Side-chain chemistry of a minibinder for a nucleotidyl transferase domain

The site studied here posed a problem of mixed chemistry. On this nucleotidyl transferase domain-containing protein from Gammaproteobacteria, loops and short helices placed leucine, valine, proline and tyrosine beside charged side chains and exposed backbone. A binder had to cover the nonpolar surface without leaving buried polar groups unpartnered.

Target sequence: MRAIILVGGLGTRLQSVVPDLPKPMAPIRGKPFLAYLVDYLKLQGITSILFPVHHLREKIQDYFQDSYAGLSIDYVVETEPLGTGGAIVNALAYLPAHTAPVFVLNGDTFVKLNYRAMYAQAEKQQAPFTMALRLVQECSRYGKAIVENDRIIGFREKGGGGPGLINSGIYLIRPQVFSSFTLPKQFSIEHDFLFPYAAALRPLAFITQDYFIDIGIPEDYARAQAELCIEVGEVSEK

Starting binder, 77 residues: QSIFDFSEEDMYFIYLLLEKYLEEYGELNLDEFLEFAKKYIPEDFYEAFKDFIENEVENEDDFLRGMREFLEAFFNQ

Predicted structure:
């Protein structure tokens, strides 16, 4: 299985105050967060990783090089901002023709997802686009996915409150899925693709309540110091 | 206390709190930032951080310079 890990999070905040730092390289007990994520992906059966990178991502390239823990590591250098959607489409075009479905995820979040199960379900249903959804008890700060018969048919605006299914940022994508759409070079995967086209695309929903960390959240970064090495070390193969 | 008494993880945690603070308030005031940070960190870490700010940091610009230098040294090795 292959994965594209989005490690971009361009300069919306502190660049005039402190350097824009890659959150995926944040230390967790002296080891980069992204390295814990990659270690977990290896245990889940991922063998090849592609990083879309900018010039300021040299720390990632220095750490992982062209091979890490037996995984093949490749990079796509972006020369202009593409947004999350543009980065995905550009990275998929780097891969060989007829590439099998590819995982896409963010490098600043960890979900203890069963990747093999998600892949098997998407293959069984021949789904061109599958999304892992997190069941959360309070989603007033998040848009909710609307699911019917295991398919996402739309999204609600945030502010509703109560339990709901939210986008985890983990996708399984057949590379050709975007060819049926007219998309700009620079776009958001959520706002410019998923939200307007959910009814046409009907992504397969893969629902999880697994362990989650967003290292951009101070409380989660603090929890990860104690929890993440344990969670990554506990992989059940079934 | 000096900045070398804080771990890399502690300094990155302070960075995340600073980011969150600045998103809400727009500009740094060290006394206000200390009160903000108190909500998120253990009491012993807060007291160490407060002592550092009061004894080793001259002003907001000095703090921001120190944060930049620490993070650049850590991430640009």
């Amino acid at each position: 299985m292959r994965a594209i890990i989005l490690v971009g999070g361009l300069g919306t905040r502190l660049q005039s105050v402190v350097p824009d730092l890659p959150k995926p390289m944040a230390p967790i007990r002296g080891k980069p967060f992204l390295a814990y994520l990659v270690d977990y992906l290896k245990l889940q059966g991922i063998t090849s990783i592609l990083f879309p990178v900018h010039h300021l991502r040299e720390k990632i390239q220095d750490y992982f090089q062209d091979s890490y823990a037996g995984l093949s590591i490749d990079y796509v250098v972006e020369t202009e901002p593409l947004g999350t959607g543009g980065a995905i489409v550009n990275a998929l075009a780097y891969l060989p023709a007829h590439t099998a479905p590819v995982f896409v995820l963010n490098g600043d979040t960890f979900v203890k997802l069963n990747y093999r199960a998600m892949y098997a379900q998407a293959e069984k249903q021949q789904a061109p686009f599958t999304m892992a959804l997190r069941l959360v008890q309070e989603c007033s700060r998040y848009g909710k996915a609307i699911v019917e018969n295991d398919r996402i048919i739309g999204f609600r605006e945030k502010g509703g409150g109560g339990p709901g299914l939210i986008n985890s940022g983990i996708y399984l994508i057949r590379p050709q899925v975007f060819s049926s759409f007219t998309l700009p070079k620079q776009f958001s995967i959520e706002h410019d693709f998923l939200f307007p086209y959910a009814a046409a695309l009907r992504p397969l929903a893969f629902i999880t309540q697994d362990y989650f960390i967003d290292i951009g959240i101070p409380e989660d970064y603090a929890r990860a110091q104690a929890e993440l090495c344990i969670e990554v070390g506990e992989v059940s193969e079934k | 206390q000096s900045i070398f008494d804080f771990s890399e993880e502690d300094m990155y945690f302070i960075y995340l709190l600073l980011e969150k603070y600045l998103e809400e308030y727009g500009e740094l005031n060290l006394d206000e930032f200390l009160e903000f940070a108190k909500k998120y960190i253990p009491e012993d870490f807060y007291e160490a951080f407060k002592d550092f700010i009061e004894n080793e940091v001259e002003n907001e610009d000095d703090f921001l310079r120190g944060m930049r230098e620490f993070l650049e040294a850590f991430f640009n090795q």

The binder's first helix lay across target Pro27, Pro218 and Tyr221, and its fourth ran from target Val17 to Lys59. Each trial made swaps in the best binder so far, called the reference. All structures and outcomes were computed, with no affinity measurements behind them.

1. With Glu9→Lys and Phe13→Tyr, predicted binding deteriorated versus the reference. Binder Glu9 had hydrogen-bonded to the backbone of target Arg29 and Gly30, while Phe13 had rested on target Pro218, Tyr221 and Ala222. The variant could not be placed reliably. Either the charge reversal or a hydroxyl against nonpolar surface may have been responsible, and neither swap was kept.

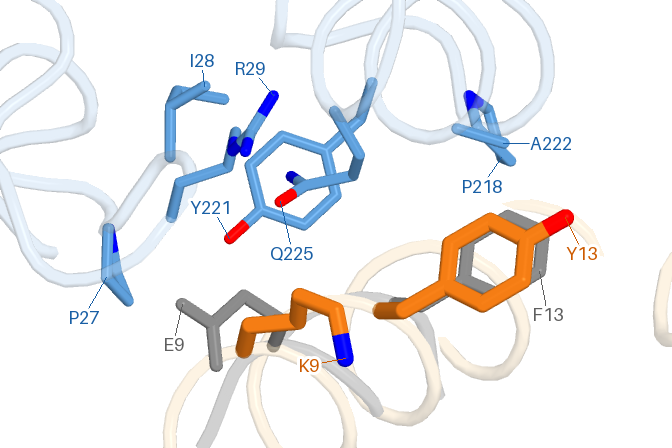
Glu9→Lys and Phe13→Tyr near target Arg29, Pro218 and Tyr221, with old side chains gray, new ones orange and target residues blue. Here and below, any dashes link polar atoms that lie close in one sampled model; some don't hold up in repeat predictions, and the text doesn't count them.

2. The Tyr12→Leu, Met67→Ile form was predicted to grip the target far less tightly, and was discarded. Binder Tyr12 had covered target Ala26, Pro27 and Tyr221, whereas Met67 only grazed target Val18. No dependable pose emerged. Loss of the ring was the likelier cause, although the swaps were not separated.

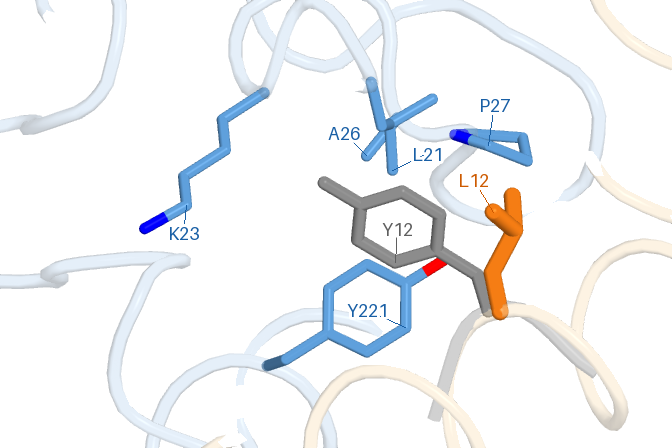
Tyr12→Leu beside target Ala26, Pro27 and Tyr221.

3. For the binder carrying Tyr12→Phe, the modelled association was favored over the reference. Phenylalanine preserved the packing on target Ala26, Pro27 and Tyr221 and also reached target Lys23. The site appeared to suit a ring without a hydroxyl, which is costly to remove from water. This variant became the reference.

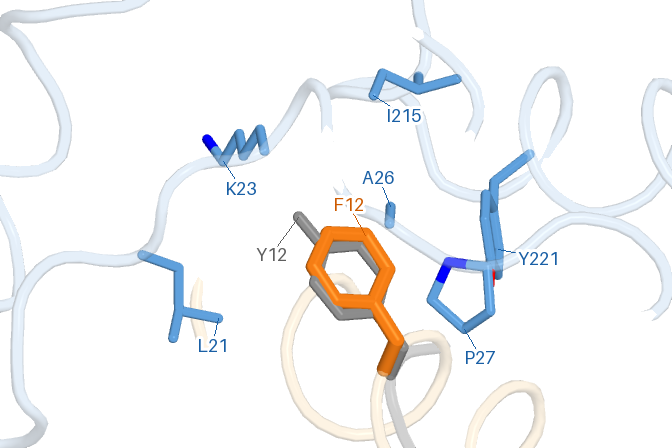
Tyr12→Phe among target Lys23, Ala26, Pro27 and Tyr221.

4. With Gln1→Met, Phe74→Trp and Phe75→Met, computed binding improved, and all three swaps were carried forward. Binder Trp74 left target Pro27 for Pro22, Met25 and Lys59, retaining the backbone hydrogen bond to Lys59. Binder Met75 touched only target Pro22, giving up Leu21 and Met25, and position 1 stayed clear of the interface. The broad indole may have covered this patch better, but its contribution was not isolated.

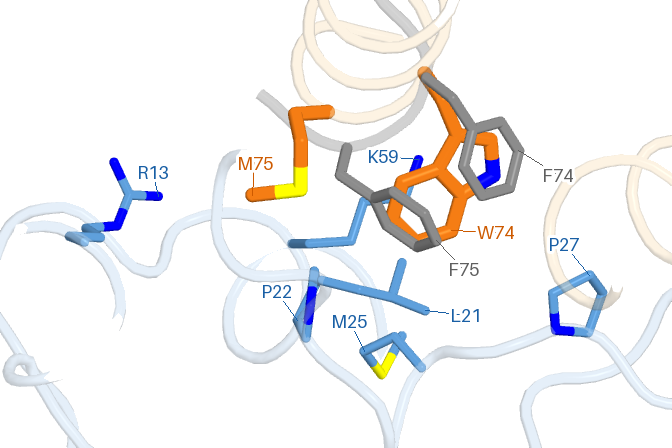
Phe74→Trp and Phe75→Met near target Pro22, Met25 and Lys59.

5. The Glu8→Phe, Arg68→Leu form was expected to hold the target less tightly, and was set aside. Binder Phe8 packed on target Pro27, which Glu8 had hardly reached. Leu68 met target Val18, Pro19 and Leu21 but lacked the arginine's hydrogen bond to the target Val17 backbone. Binder Phe12 also lost target Pro27, suggesting that the new ring competed with an established contact.

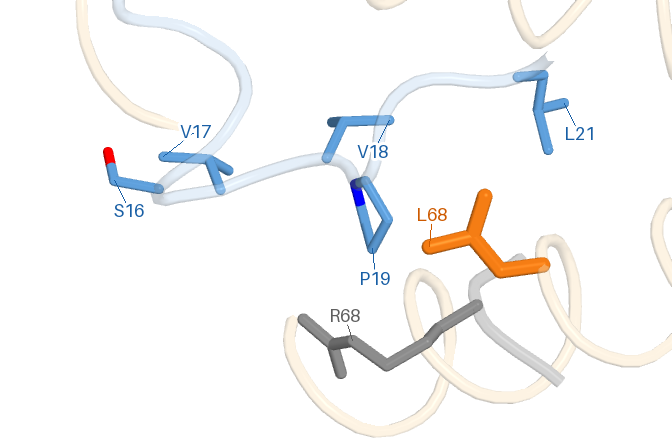
Arg68→Leu beside target Val17, Val18, Pro19 and Leu21.

6. With Glu9→Phe and Phe12→Trp, the predicted association was disfavored, and the reference stood. Binder Trp12 kept the old ring's partners and added target Lys23. Phe9 shifted toward target Tyr221 and Ala222, abandoning the hydrogen bonds to the target Arg29 and Gly30 backbone, while binder Phe13 lost target Tyr221. Lost bonding or crowding among the rings could each explain the decline.

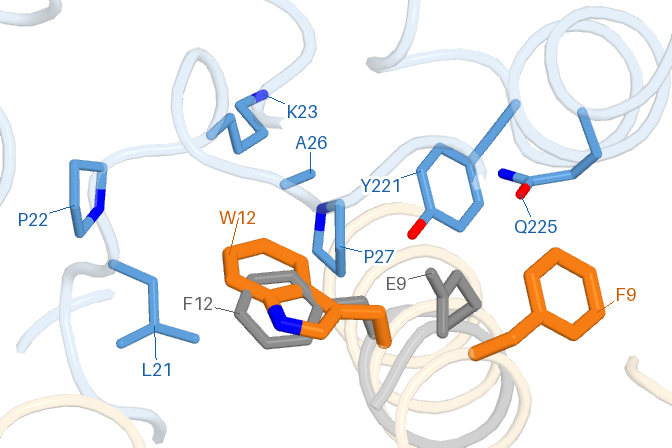
Glu9→Phe and Phe12→Trp near target Pro27, Tyr221 and Gln225.

7. With Arg68→Leu alone, modelled binding held steady, and the swap was not adopted. Leucine still packed on target Pro19, but the hydrogen bond to target Val17 disappeared. That bond therefore seemed dispensable, and the decline in trial 5 more probably arose from Glu8→Phe or from the pairing.

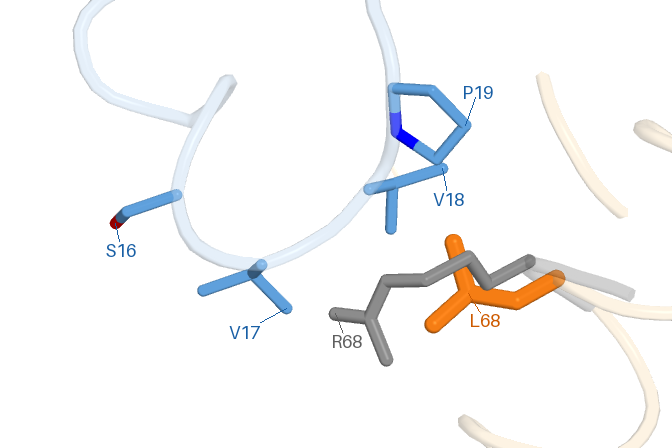
Arg68→Leu beside target Val17 and Pro19.

8. The Glu8→Gln, Tyr40→Trp form had a weaker predicted grip and was dropped. Binder position 8 remained marginal to target Pro27, while Trp40, on the second helix, added target Pro218 to the existing contact with Glu219. These contacts did not explain the loss.

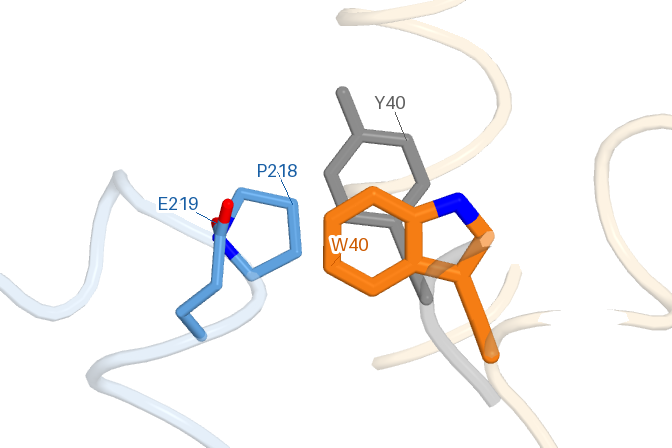
Tyr40→Trp against target Pro218 and Glu219.

9. For the binder carrying Leu16→Met and Glu19→Asp, the computed association was less favorable, leaving the reference unchanged. Binder Met16 gained target Ile215 but lost Gly216 and Pro218. The shorter Asp19 touched target Leu14 and gave up the salt bridge to target Lys23. Either the altered packing or the missing ion pair could have mattered.

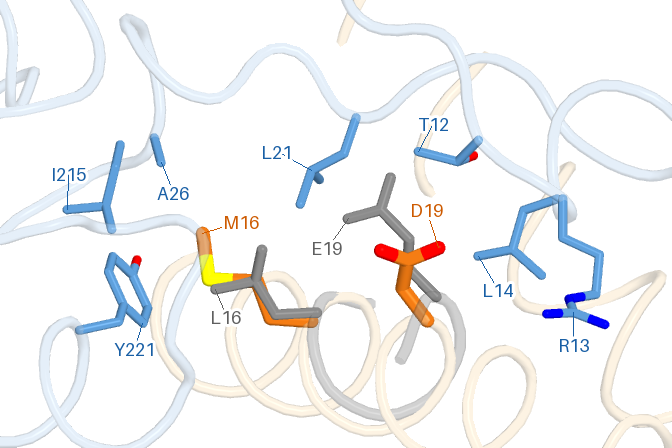
Leu16→Met and Glu19→Asp near target Leu14, Ile215 and Tyr221.

10. With Phe12→His, predicted binding deteriorated sharply, and phenylalanine stayed. Histidine touched the same target residues, Leu21, Ala26, Pro27 and Tyr221, so the difference presumably lay in chemistry. A smaller ring with polar nitrogens would be poorly compensated in these largely nonpolar surroundings, consistent with the earlier preference for phenylalanine over tyrosine.

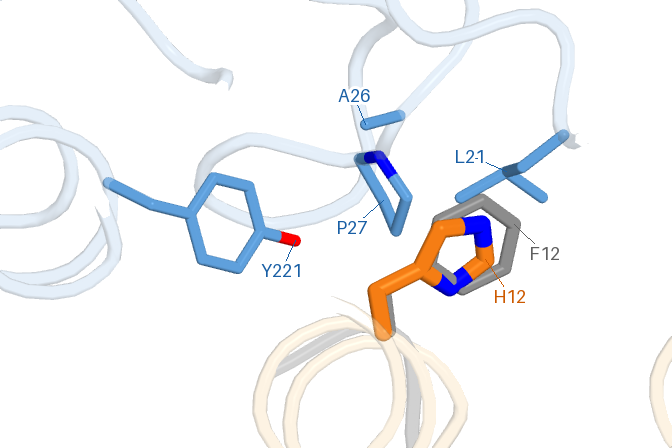
Phe12→His among target Leu21, Ala26, Pro27 and Tyr221.

11. The Leu16→Phe, Leu17→Ile, Met67→Ile form was modelled to grip about as tightly as the reference and was not retained. Binder Phe16 gained target Lys23, Ala26 and Ile215 while losing Leu21 and Pro218. Ile17 stayed on target Pro218, and Ile67 only brushed target Val18. Gains and losses may have cancelled. The tolerance of Ile67 here pointed further toward Tyr12→Leu as the difficulty in trial 2.

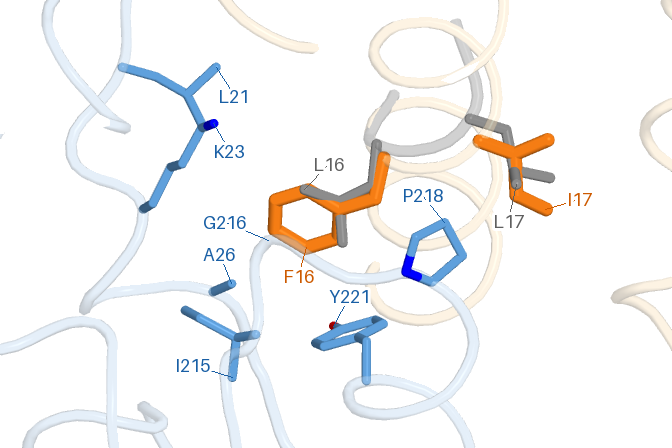
Leu16→Phe and Leu17→Ile near target Lys23, Ile215 and Pro218.

12. With Leu17→Met, the predicted association was on par with the reference, which remained in place. Methionine packed on target Pro218 as leucine and isoleucine had, suggesting that this position accepted several aliphatic shapes.

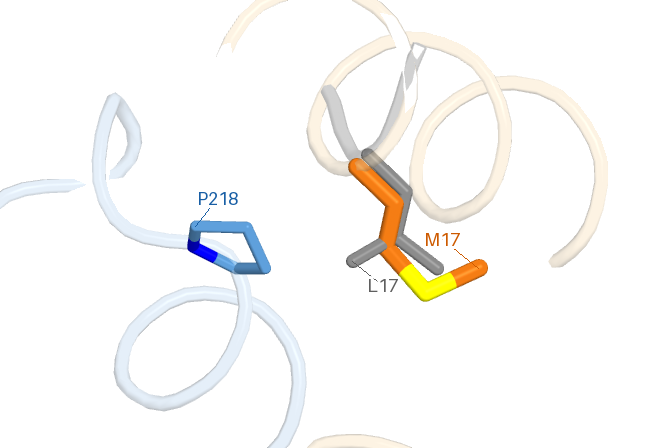
Leu17→Met against target Pro218.

13. With Glu9→Arg, Phe12→Lys and Tyr15→Phe, computed binding deteriorated greatly, and the swaps were discarded. No trustworthy pose was obtained. The swaps removed the acid at binder position 9, put a charge where Phe12 had covered nonpolar surface, and took the hydroxyl from Tyr15, which had hydrogen-bonded to the backbone of target Pro19 and Leu21. Trial 10 made Lys12 a strong suspect, though not a proven one.

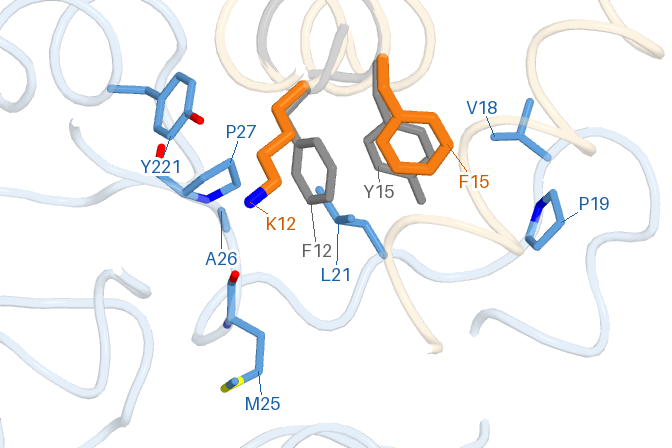
Phe12→Lys and Tyr15→Phe, with the variant laid onto the earlier design's pose, near target Leu21, Pro27 and Tyr221.

14. The Phe13→Leu, Leu16→Phe form was predicted to grip more tightly and became the reference. Binder Leu13 retained target Pro218, Tyr221 and Ala222. Phe16 exchanged target Leu21 for Lys23, Ala26 and Ile215 and, unlike in trial 11, kept Pro218. A smaller neighbor one helical turn away may have let the ring settle, although the two trials also differed elsewhere. The gain came despite the loss of binder Tyr15's hydrogen bonds.

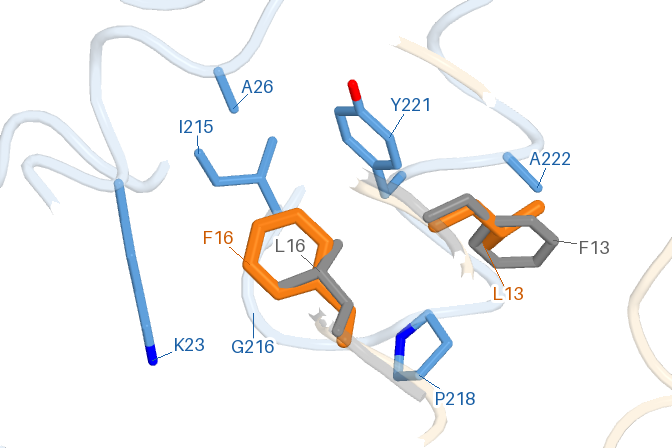
Phe13→Leu and Leu16→Phe near target Ile215, Pro218 and Tyr221.

15. For the binder carrying Glu19→Asp and Glu72→Ile, the modelled association was favored, and both swaps were kept. Binder Asp19 again traded the target Lys23 salt bridge for Leu14, which binder Leu18 now also touched. Position 72 went from skimming target Pro19 to making no lasting contact. The contacts did not identify the helpful swap, but the salt bridge appeared unnecessary, shifting suspicion in trial 9 toward Leu16→Met.

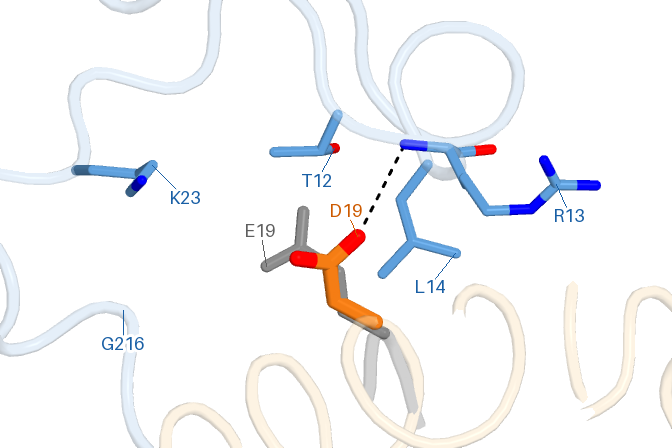
Glu19→Asp near target Arg13, Leu14 and Lys23.

The design from trial 15 was the best overall, with a confidently modelled interface and far better predicted binding than the start. It carried Gln1→Met, Tyr12→Phe, Phe13→Leu, Leu16→Phe, Glu19→Asp, Glu72→Ile, Phe74→Trp and Phe75→Met.

Final binder: MSIFDFSEEDMFLIYFLLDKYLEEYGELNLDEFLEFAKKYIPEDFYEAFKDFIENEVENEDDFLRGMREFLIAWMNQ

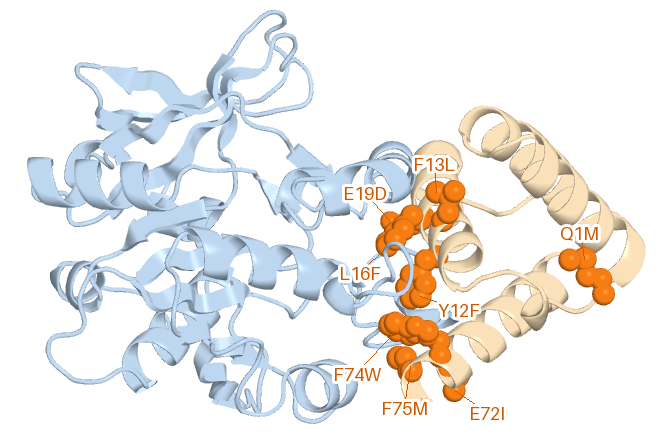
The final complex, with the target pale blue, the binder pale orange and side chains that differ from the start as orange spheres.

The predictions favored a nonpolar face on the binder's first helix. The clearest preference was for phenylalanine at position 12, against target Leu21, Ala26, Pro27 and Tyr221. Leu13 and Phe16 were favored as a pair around target Pro218 and Tyr221, while position 17 tolerated several aliphatic residues. Binder Glu9, bonded to the target Arg29 and Gly30 backbone, seemed worth preserving, since every variant replacing it fared worse, though always with other swaps present. On the fourth helix, the favored combination placed binder Trp74 and Met75 over target Leu21 and Pro22, with Trp74 reaching Met25 and Lys59.

Neither binder Arg68's hydrogen bond nor Glu19's salt bridge appeared essential. The predictions argued against polar residues at binder position 12 and, less firmly, against leucine there, positive charge at position 9, and added aromatic bulk at positions 8, 9, 12 and 40.